# Engineering a nanobody against a RelE/ParE family toxin

The target is a type II toxin-antitoxin system RelE/ParE family toxin from Actinomycetes.

Target sequence: MSDQSYRIEVSGSAMRALSRLPEKMADAVLRFLDGPLTENPMRVTKPLGAELDSMRSGYVGIAYRVLVRIDEDKRVVQVMRIAHRADAYRPF

Starting nanobody, numbered sequentially along the chain: EVQLVESGGGLVQAGGSLRLFCAASGFTISGVAMAWLRQAPGKRREWVALIFRSEQAIYADSVKDRFTISRDNAKNTVSLQMNSLKPEDTAIYFCARFDPDDDILWGQGTQVTVSS

A model of the two together, with the target as the first chain:
């Protein structure tokens, strides 16, 4: 069976958030996106509930979260939010 | 020595085009993620475009459909084709390498100035 890496899409709001992160955190987020998230998004994210029940959360260090939607059939991960944990789980 | 050197910047009229180049030495670009960022006077450095090891490209909304990031393995360079330039694109443009096993490597930057 061939390698089944996912395609990563990043929303405009998530891309703007990435631009505002401290340099070290931006690097950590990009490493997460280009590695674990691309390789096995279901393994490296946790499902969310309530108003966010279509989404999953990936952890980047202690303080940052990457919220995604995963389309298993198309093998696409949409990065919807990149934020500090204090703000990450607010409704869209 | 491991380094990135940007070139291709300059002064251009609004609506014009420029192509930036980032030459890598001391490592091969094919195995790492590469990016272009920019910093305008008085502003924070911001993401412009990213190219993953998989060759996926991601762009800031402000440059989407106008800028194209690409990789040339034969020349060991990354380029940024910038079309339909606007005064707001005026900034120092930096090339960067992201390697999971190493610190971020930055170039020195190349100035792009877009006049009205």
């Amino acid at each position: 069976m061939s390698d089944q890496s996912y395609r990563i899409e990043v929303s405009g709001s998530a891309m703007r958030a990435l631009s505002r992160l401290p340099e070290k955190m931006a690097d950590a987020v990009l490493r997460f996106l280009d590695g674990p998230l691309t390789e096995n998004p279901m393994r490296v994210t946790k499902p969310l509930g309530a108003e966010l029940d279509s989404m999953r959360s990936g952890y980047v260090g202690i303080a940052y979260r990457v919220l995604v939607r995963i389309d298993e059939d198309k093998r696409v991960v949409q990065v919807m939010r990149i934020a500090h944990r204090a703000d990450a789980y607010r409704p869209f | 020595e491991v380094q990135l050197v940007e070139s291709g910047g300059g002064l251009v009229q609004a609506g014009g085009s420029l192509r930036l180049f980032c030459a890598a030495s001391g490592f091969t670009i094919s195995g790492v993620a590469m990016a272009w960022l920019r910093q305008a006077p008085g502003k924070r450095r911001e993401w412009v475009a990213l190219i993953f090891r998989s060759e996926q490209a991601i762009y800031a909304d402000s440059v989407k459909d106008r800028f194209t990031i690409s990789r040339d393995n034969a020349k060991n360079t990354v380029s940024l084709q910038m079309n339909s330039l606007k005064p707001e694109d005026t900034a120092i443009y930096f090339c960067a390498r992201f390697d999971p096993d190493d610190d971020i490597l930055w170039g020195q930057g190349t100035q792009v100035t877009v006049s009205s």

All structures and binding outcomes here are computed predictions, and none has been measured in an assay.

## Polar contacts of CDR2 and CDR3

Step 1. Q56D is expected to weaken binding. In the binder's CDR2, Gln56 hydrogen-bonds to the backbone of target Tyr6 and Ile8 and rests against Arg7. With aspartate, the model cannot place the binder reliably. A short, charged side chain that cannot donate hydrogen bonds may be a poor partner for this exposed backbone. The starting design remains the current lead.

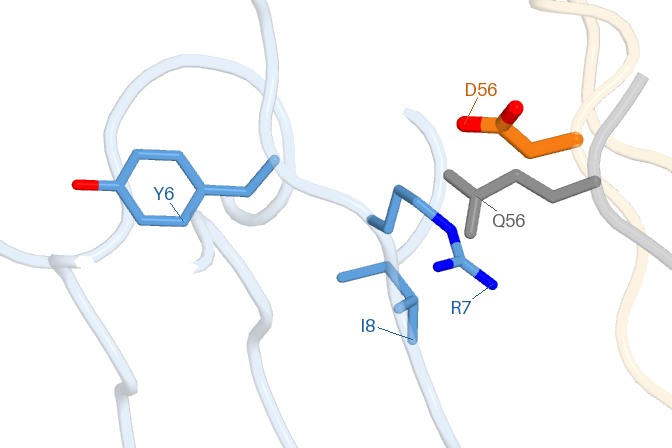
Q56D beside target Tyr6, Arg7 and Ile8, with the old side chain in gray, the new one in orange and target residues in blue. The close-ups each come from a single predicted structure, whose polar contacts are dashed; a bond that most other predictions lack is treated as absent in the text.

Step 2. All told, the P100Q variant is predicted to bind the target more strongly. Pro100 in CDR3 meets target Arg31 through a backbone hydrogen bond. Glutamine both hydrogen-bonds to that arginine and packs against it, while binder Ile58 gains contact with target Ile8. A longer, flexible polar residue plausibly fits better alongside arginine. P100Q is carried forward.

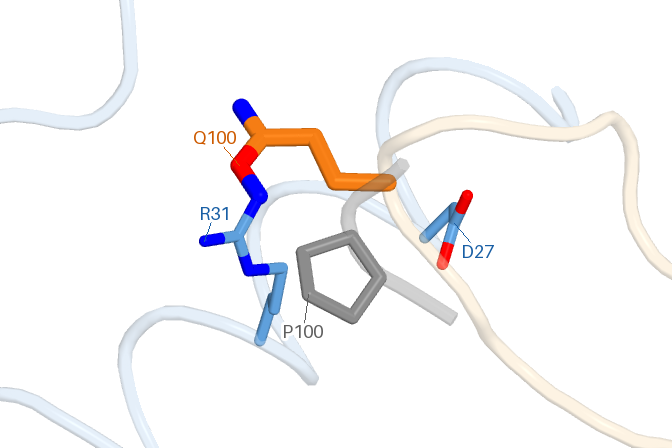
P100Q near target Asp27 and Arg31, with the old binder laid onto the new pose.

Step 3. What R53N does to predicted binding, relative to the current lead, is reduce it. Binder Arg53 holds target Asp34 through a salt bridge, packing and hydrogen bonds involving both backbones. The asparagine variant has no dependable pose, probably because it lacks the charge and reach for that pairing. Arg53 stays.

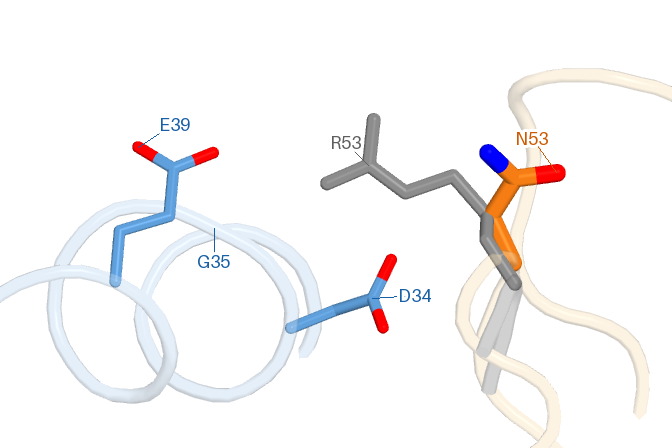
R53N with target Asp34, Gly35 and Glu39.

## The hydrophobic face of CDR2

Step 4. F52R likely disfavors complex formation, and by a wide margin. Binder Phe52 lies against target Ile8, Leu33 and Asp34, where a strand meets a helix. With arginine, no convincing complex emerges. Although Asp34 offers an opposite charge, the cost of burying arginine beside two aliphatic residues presumably outweighs it. The substitution is dropped.

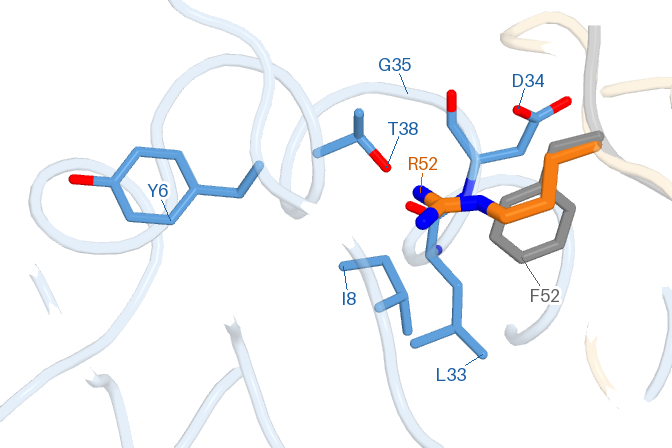
F52R laid onto the earlier design's pose, among target residues including Ile8, Leu33 and Asp34.

Step 5. Computed scoring of F52I against the target places it below the current lead. Isoleucine keeps phenylalanine's contact with target Asp34 but loses Ile8 and Leu33. New hydrogen bonds, from the binder's Ser54 backbone to target Asp34 and from binder Gln56 to the target's Tyr6 backbone, do not compensate. Hydrophobicity alone seems insufficient, perhaps because branching at the β-carbon gives the wrong shape to reach Ile8. The lead is unchanged.

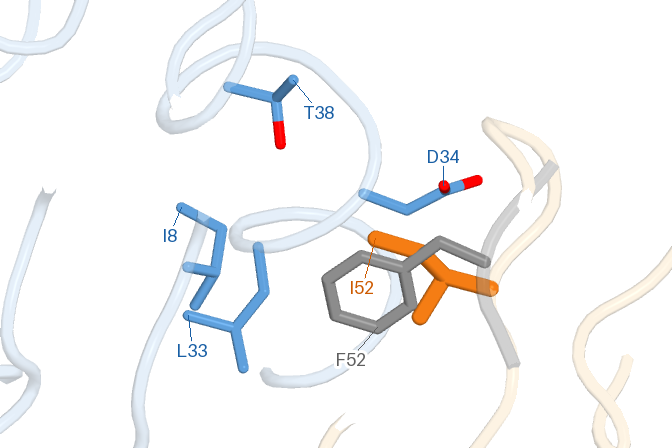
F52I with target Ile8, Leu33, Asp34 and Thr38.

Step 6. Introduced into the current lead, I58K produces a large loss in predicted binding. Binder Ile58 sits against Ile8 and Val10 of the target strand, whereas the lysine variant cannot be positioned with confidence. The likely problem is a charged, flexible side chain where a compact one covered nonpolar surface. Ile58 is retained.

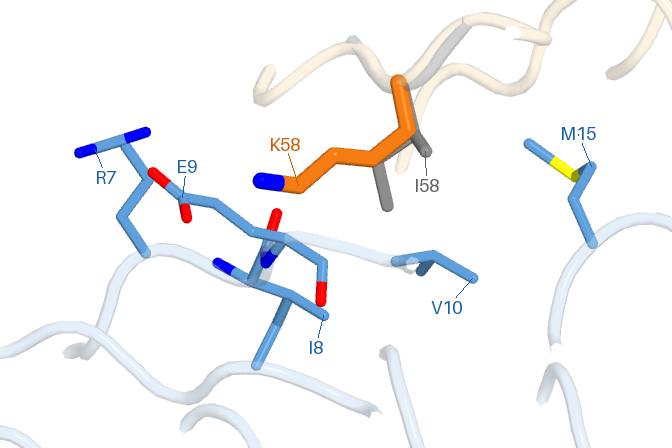
I58K laid onto the earlier design's pose, near target residues including Ile8, Val10 and Met15.

Step 7. F52A is expected to weaken binding severely. Alanine removes the ring that touches target Ile8, Leu33 and Asp34, and the binder's placement becomes uncertain. A methyl group probably leaves too much of this space empty, which would also explain why the larger isoleucine costs less. Alanine is not adopted.

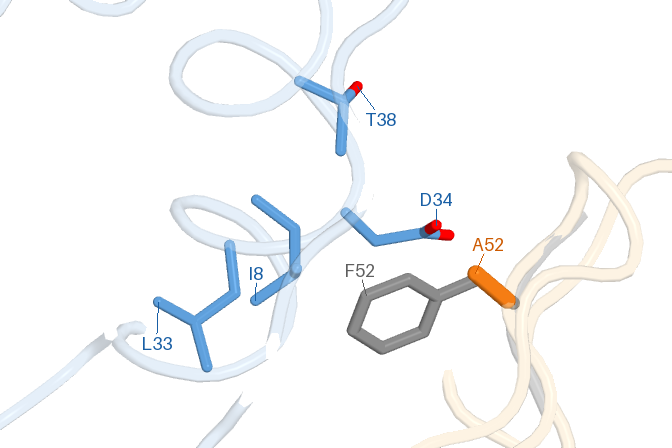
F52A with target Ile8, Leu33, Asp34 and Thr38.

## Along the target's N-terminal strand

Step 8. All told, the S54N variant binds the target more strongly in the model. Binder Ser54 has no consistent partner, while asparagine just brushes target Ser5, Tyr6 and Thr38. The longer amide may begin to engage this polar rim, though such faint contacts do not fully explain the gain. S54N joins the lead.

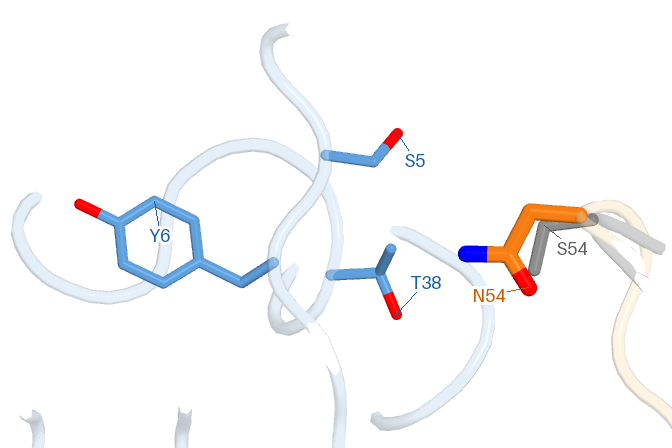
S54N with target Ser5, Tyr6 and Thr38.

Step 9. What I58M does to predicted binding is reduce it sharply. In the current lead, Ile58 packs against target Ile8, Val10 and Met15, but with methionine no reliable pose is found. Methionine is uncharged yet fares badly, as lysine does, so charge cannot be the whole explanation at this position. Both replacements are long and unbranched, suggesting that isoleucine's compact shape matters. Ile58 stays.

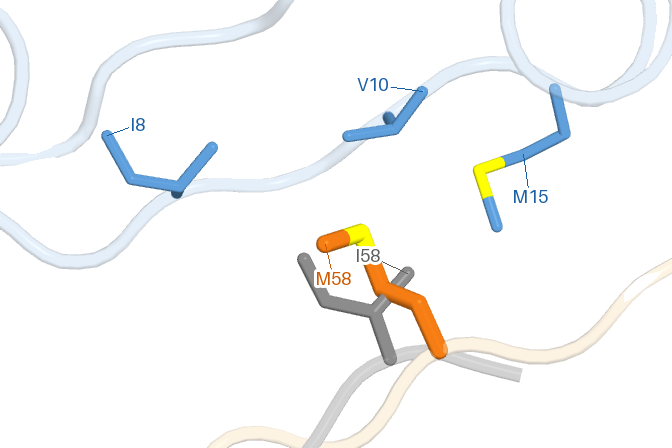
I58M with target Ile8, Val10 and Met15.

Step 10. Q56S is predicted to favor complex formation greatly. Like the glutamine it replaces, serine touches target Ile8 and hydrogen-bonds to its backbone, although the contact with Arg7 disappears.

Elsewhere, binder Asn54 gains a hydrogen bond to the target's Tyr6 backbone, binder Asp61 a salt bridge with target Arg16, and the binder's Asp99 backbone a hydrogen bond to target Arg31. Binder Leu50, Ile58 and Phe98 each lose some packing. A small, neutral hydrogen-bond donor may let the surfaces settle into a better polar fit, which aspartate, short but charged, does not achieve. Q56S is carried forward.

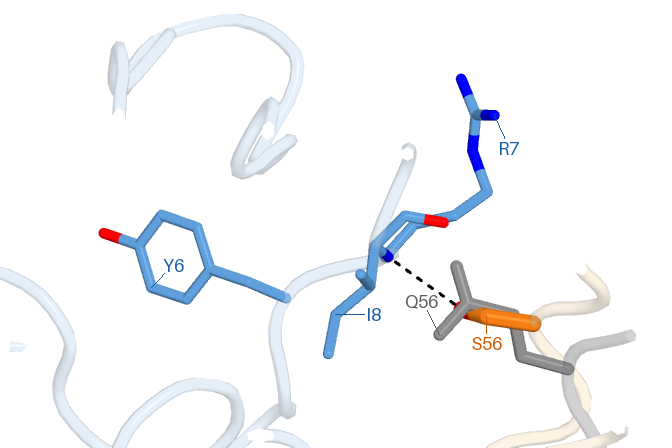
Q56S with target Tyr6, Arg7 and Ile8.

## The loops around the target's helical face

Step 11. Computed scoring of the combination A33L, D103P and I104L places it below the current lead. In CDR1, Ala33 only grazes target Asp34, whereas leucine packs against Leu30 and Asp34. In CDR3, position 103 has no steady contact before or after, and Leu104 keeps isoleucine's contact with target Glu23 but loses Asp27.

Binder Leu50 gains contact with target Met15, but binder Ser56 no longer packs against target Ile8, and the binder's Asp102 backbone loses its hydrogen bond to target Arg31. Proline might distort the loop, but no single substitution can be blamed. All three are dropped.

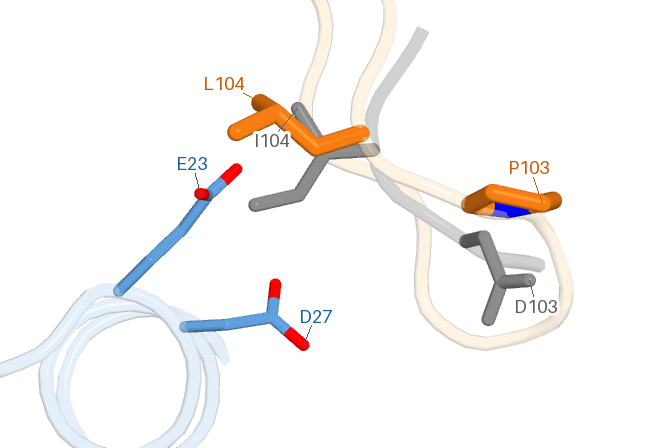
I104L and D103P with target Glu23 and Asp27.

Step 12. Introduced into the current lead, which now carries Asn54 and Ser56, F52R produces a large loss in modelled binding. The binder adopts a different pose, in which Arg52 hydrogen-bonds to the backbone of target Leu21 and the packing against Ile8, Leu33 and Asp34 is gone. This supports the inference that the original site resists a buried charge. The lead is unchanged.

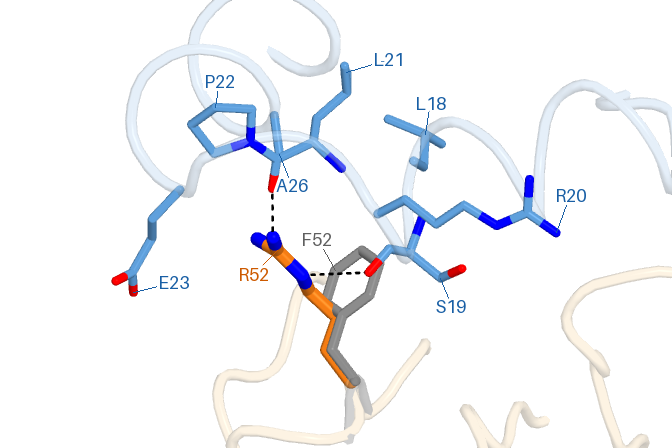
F52R near target Leu21 and its neighbors, with the old binder laid onto the new pose.

Step 13. Together, L50H, F52L and R53K are expected to weaken binding greatly. In the lead, Leu50 touches target Leu30, Phe52 covers target Ile8, Leu33 and Asp34, and Arg53 forms salt bridges with target Asp34 and Glu39. The variant yields no trustworthy pose. Histidine adds polarity, leucine reduces bulk and lysine offers less hydrogen bonding than arginine, but this step cannot separate their effects. The set is not adopted.

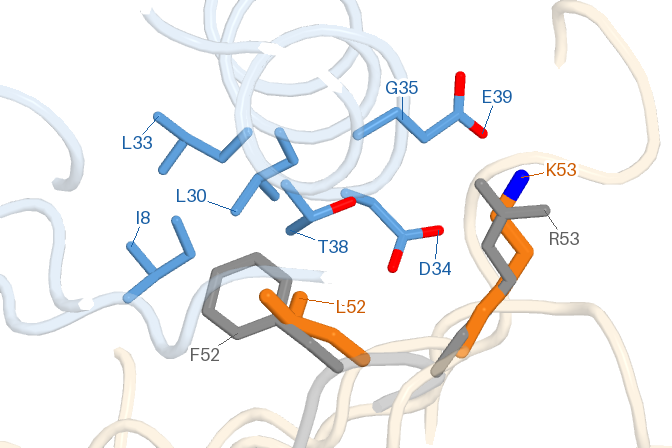
R53K and F52L among target residues including Ile8, Leu33, Asp34 and Glu39.

Step 14. All told, the D99N variant is predicted to bind more weakly. The backbone of binder Asp99 hydrogen-bonds to target Arg31, while asparagine only skims Asp27 and Arg31. Binder Gln100 also loses packing and a hydrogen bond with that arginine, and binder Ser56 loses packing with target Ile8. New contacts from binder Leu50 to target Met15 and binder Trp106 to target Glu23 do not make up the difference. The negative charge may help hold CDR3 around the arginine, and Asp99 is retained.

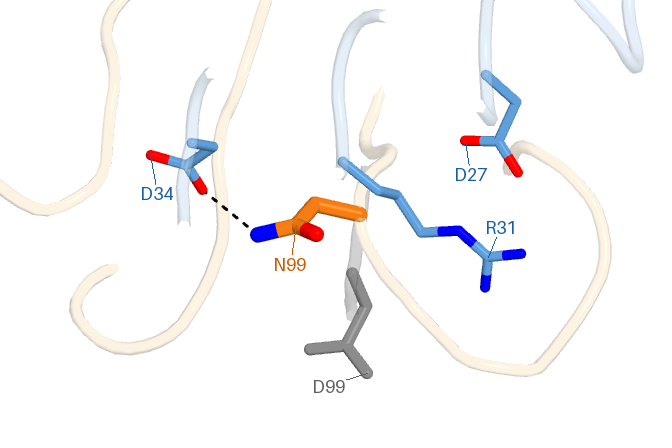
D99N with target Asp27, Arg31 and Asp34.

Step 15. What F52L alone does to predicted binding is improve it. Leucine gives up phenylalanine's contact with target Leu33 but keeps Ile8 and Asp34, and binder Phe98 gains contact with target Asp27. Isoleucine, tried in an earlier lead, misses Ile8, so reaching that residue seems to matter more than having an aromatic ring. The loss in step 13 therefore points to L50H, R53K or an effect of the combination. F52L joins the lead.

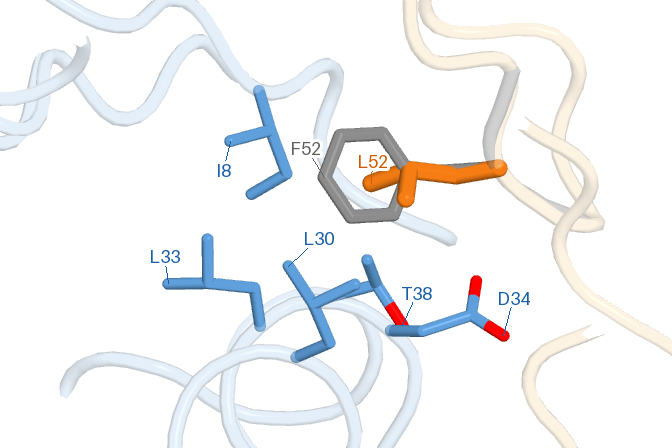
F52L with target Ile8, Leu30, Leu33, Asp34 and Thr38.

Step 16. G31S likely leaves complex formation essentially unaffected. Neither glycine nor serine at this CDR1 position makes a lasting contact with the target, so the added hydroxyl apparently has nothing to engage. The lead keeps Gly31.

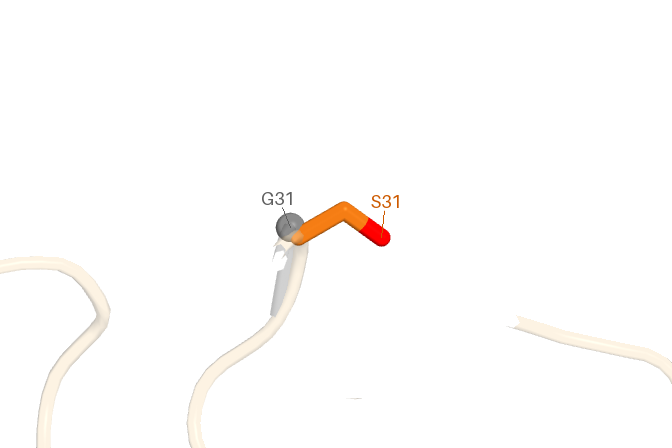
G31S, with no target residue close enough to be drawn.

Step 17. Computed scoring of the combination A57I, F98I and D102Q places it above the current lead. Binder Ile57 lightly touches target Ile8, where alanine had no steady contact. Binder Ile98 keeps phenylalanine's packing with target Leu30 but loses Asp27, and binder Gln102 preserves aspartate's backbone hydrogen bond to target Arg31.

Elsewhere, binder Trp47 trades target Met15 for Ala26, binder Leu50 and Asn54 gain packing with target Met15 and Ser5 respectively, and binder Ile104 leaves target Glu23. The benefit may come from this redistributed packing, but it cannot be assigned to any one substitution. All three are kept.

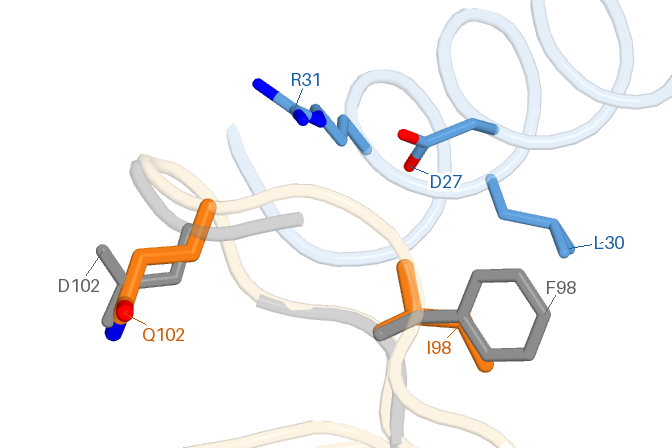
F98I and D102Q with target Asp27, Leu30 and Arg31.

## The interface as a whole

The best design carries F52L, S54N, Q56S, A57I, F98I, P100Q and D102Q. It is predicted to bind far better than the starting nanobody, and its interface is modelled with confidence.

Final sequence: EVQLVESGGGLVQAGGSLRLFCAASGFTISGVAMAWLRQAPGKRREWVALILRNESIIYADSVKDRFTISRDNAKNTVSLQMNSLKPEDTAIYFCARIDQDQDILWGQGTQVTVSS

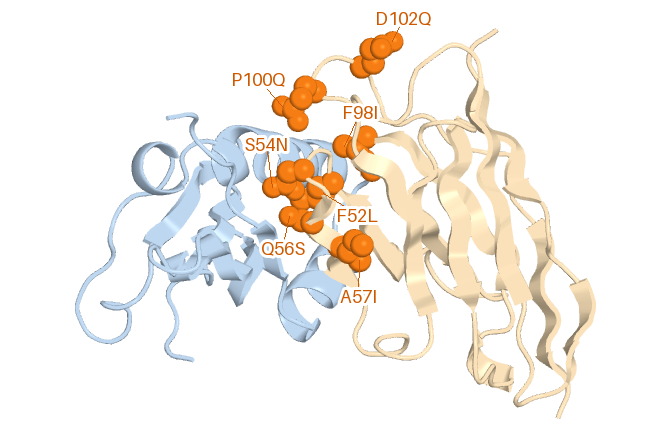
The final complex, with the target in pale blue, the binder in pale orange and the side chains that differ from the start as orange spheres.

Where the target's strand meets its helical face, the predictions favor nonpolar side chains of particular shapes. Leucine is the best residue tried at binder position 52, spanning target Ile8 and Asp34. Phenylalanine also serves, isoleucine does less well, and alanine and arginine are strongly disfavored. Binder position 58 favors isoleucine against target Val10 and Met15, with lysine and methionine both costly.

Around this core, the predictions favor arginine at binder position 53 to pair with target Asp34, and short, neutral hydrogen-bonding residues along the target's N-terminal segment. Binder Asn54 meets target Ser5 and Tyr6, and binder Ser56 meets the target's Ile8 backbone. Asparagine at 53 and aspartate at 56 are disfavored.

In CDR3, the predictions favor a loop that offers its backbone to target Arg31 through Asp99, Gln100 and Gln102, with a salt bridge from binder Asp103. Aspartate is preferred to asparagine at 99, and glutamine to proline at 100.

The remaining predicted contacts are not tested one by one. Binder Leu50 and Ile98 cover target Leu30, and framework Trp47 lies across target Leu18, Ser19, Ala26 and Leu30. Framework Asp61 and Trp106 complete the interface by engaging target Arg16 and Glu23, respectively.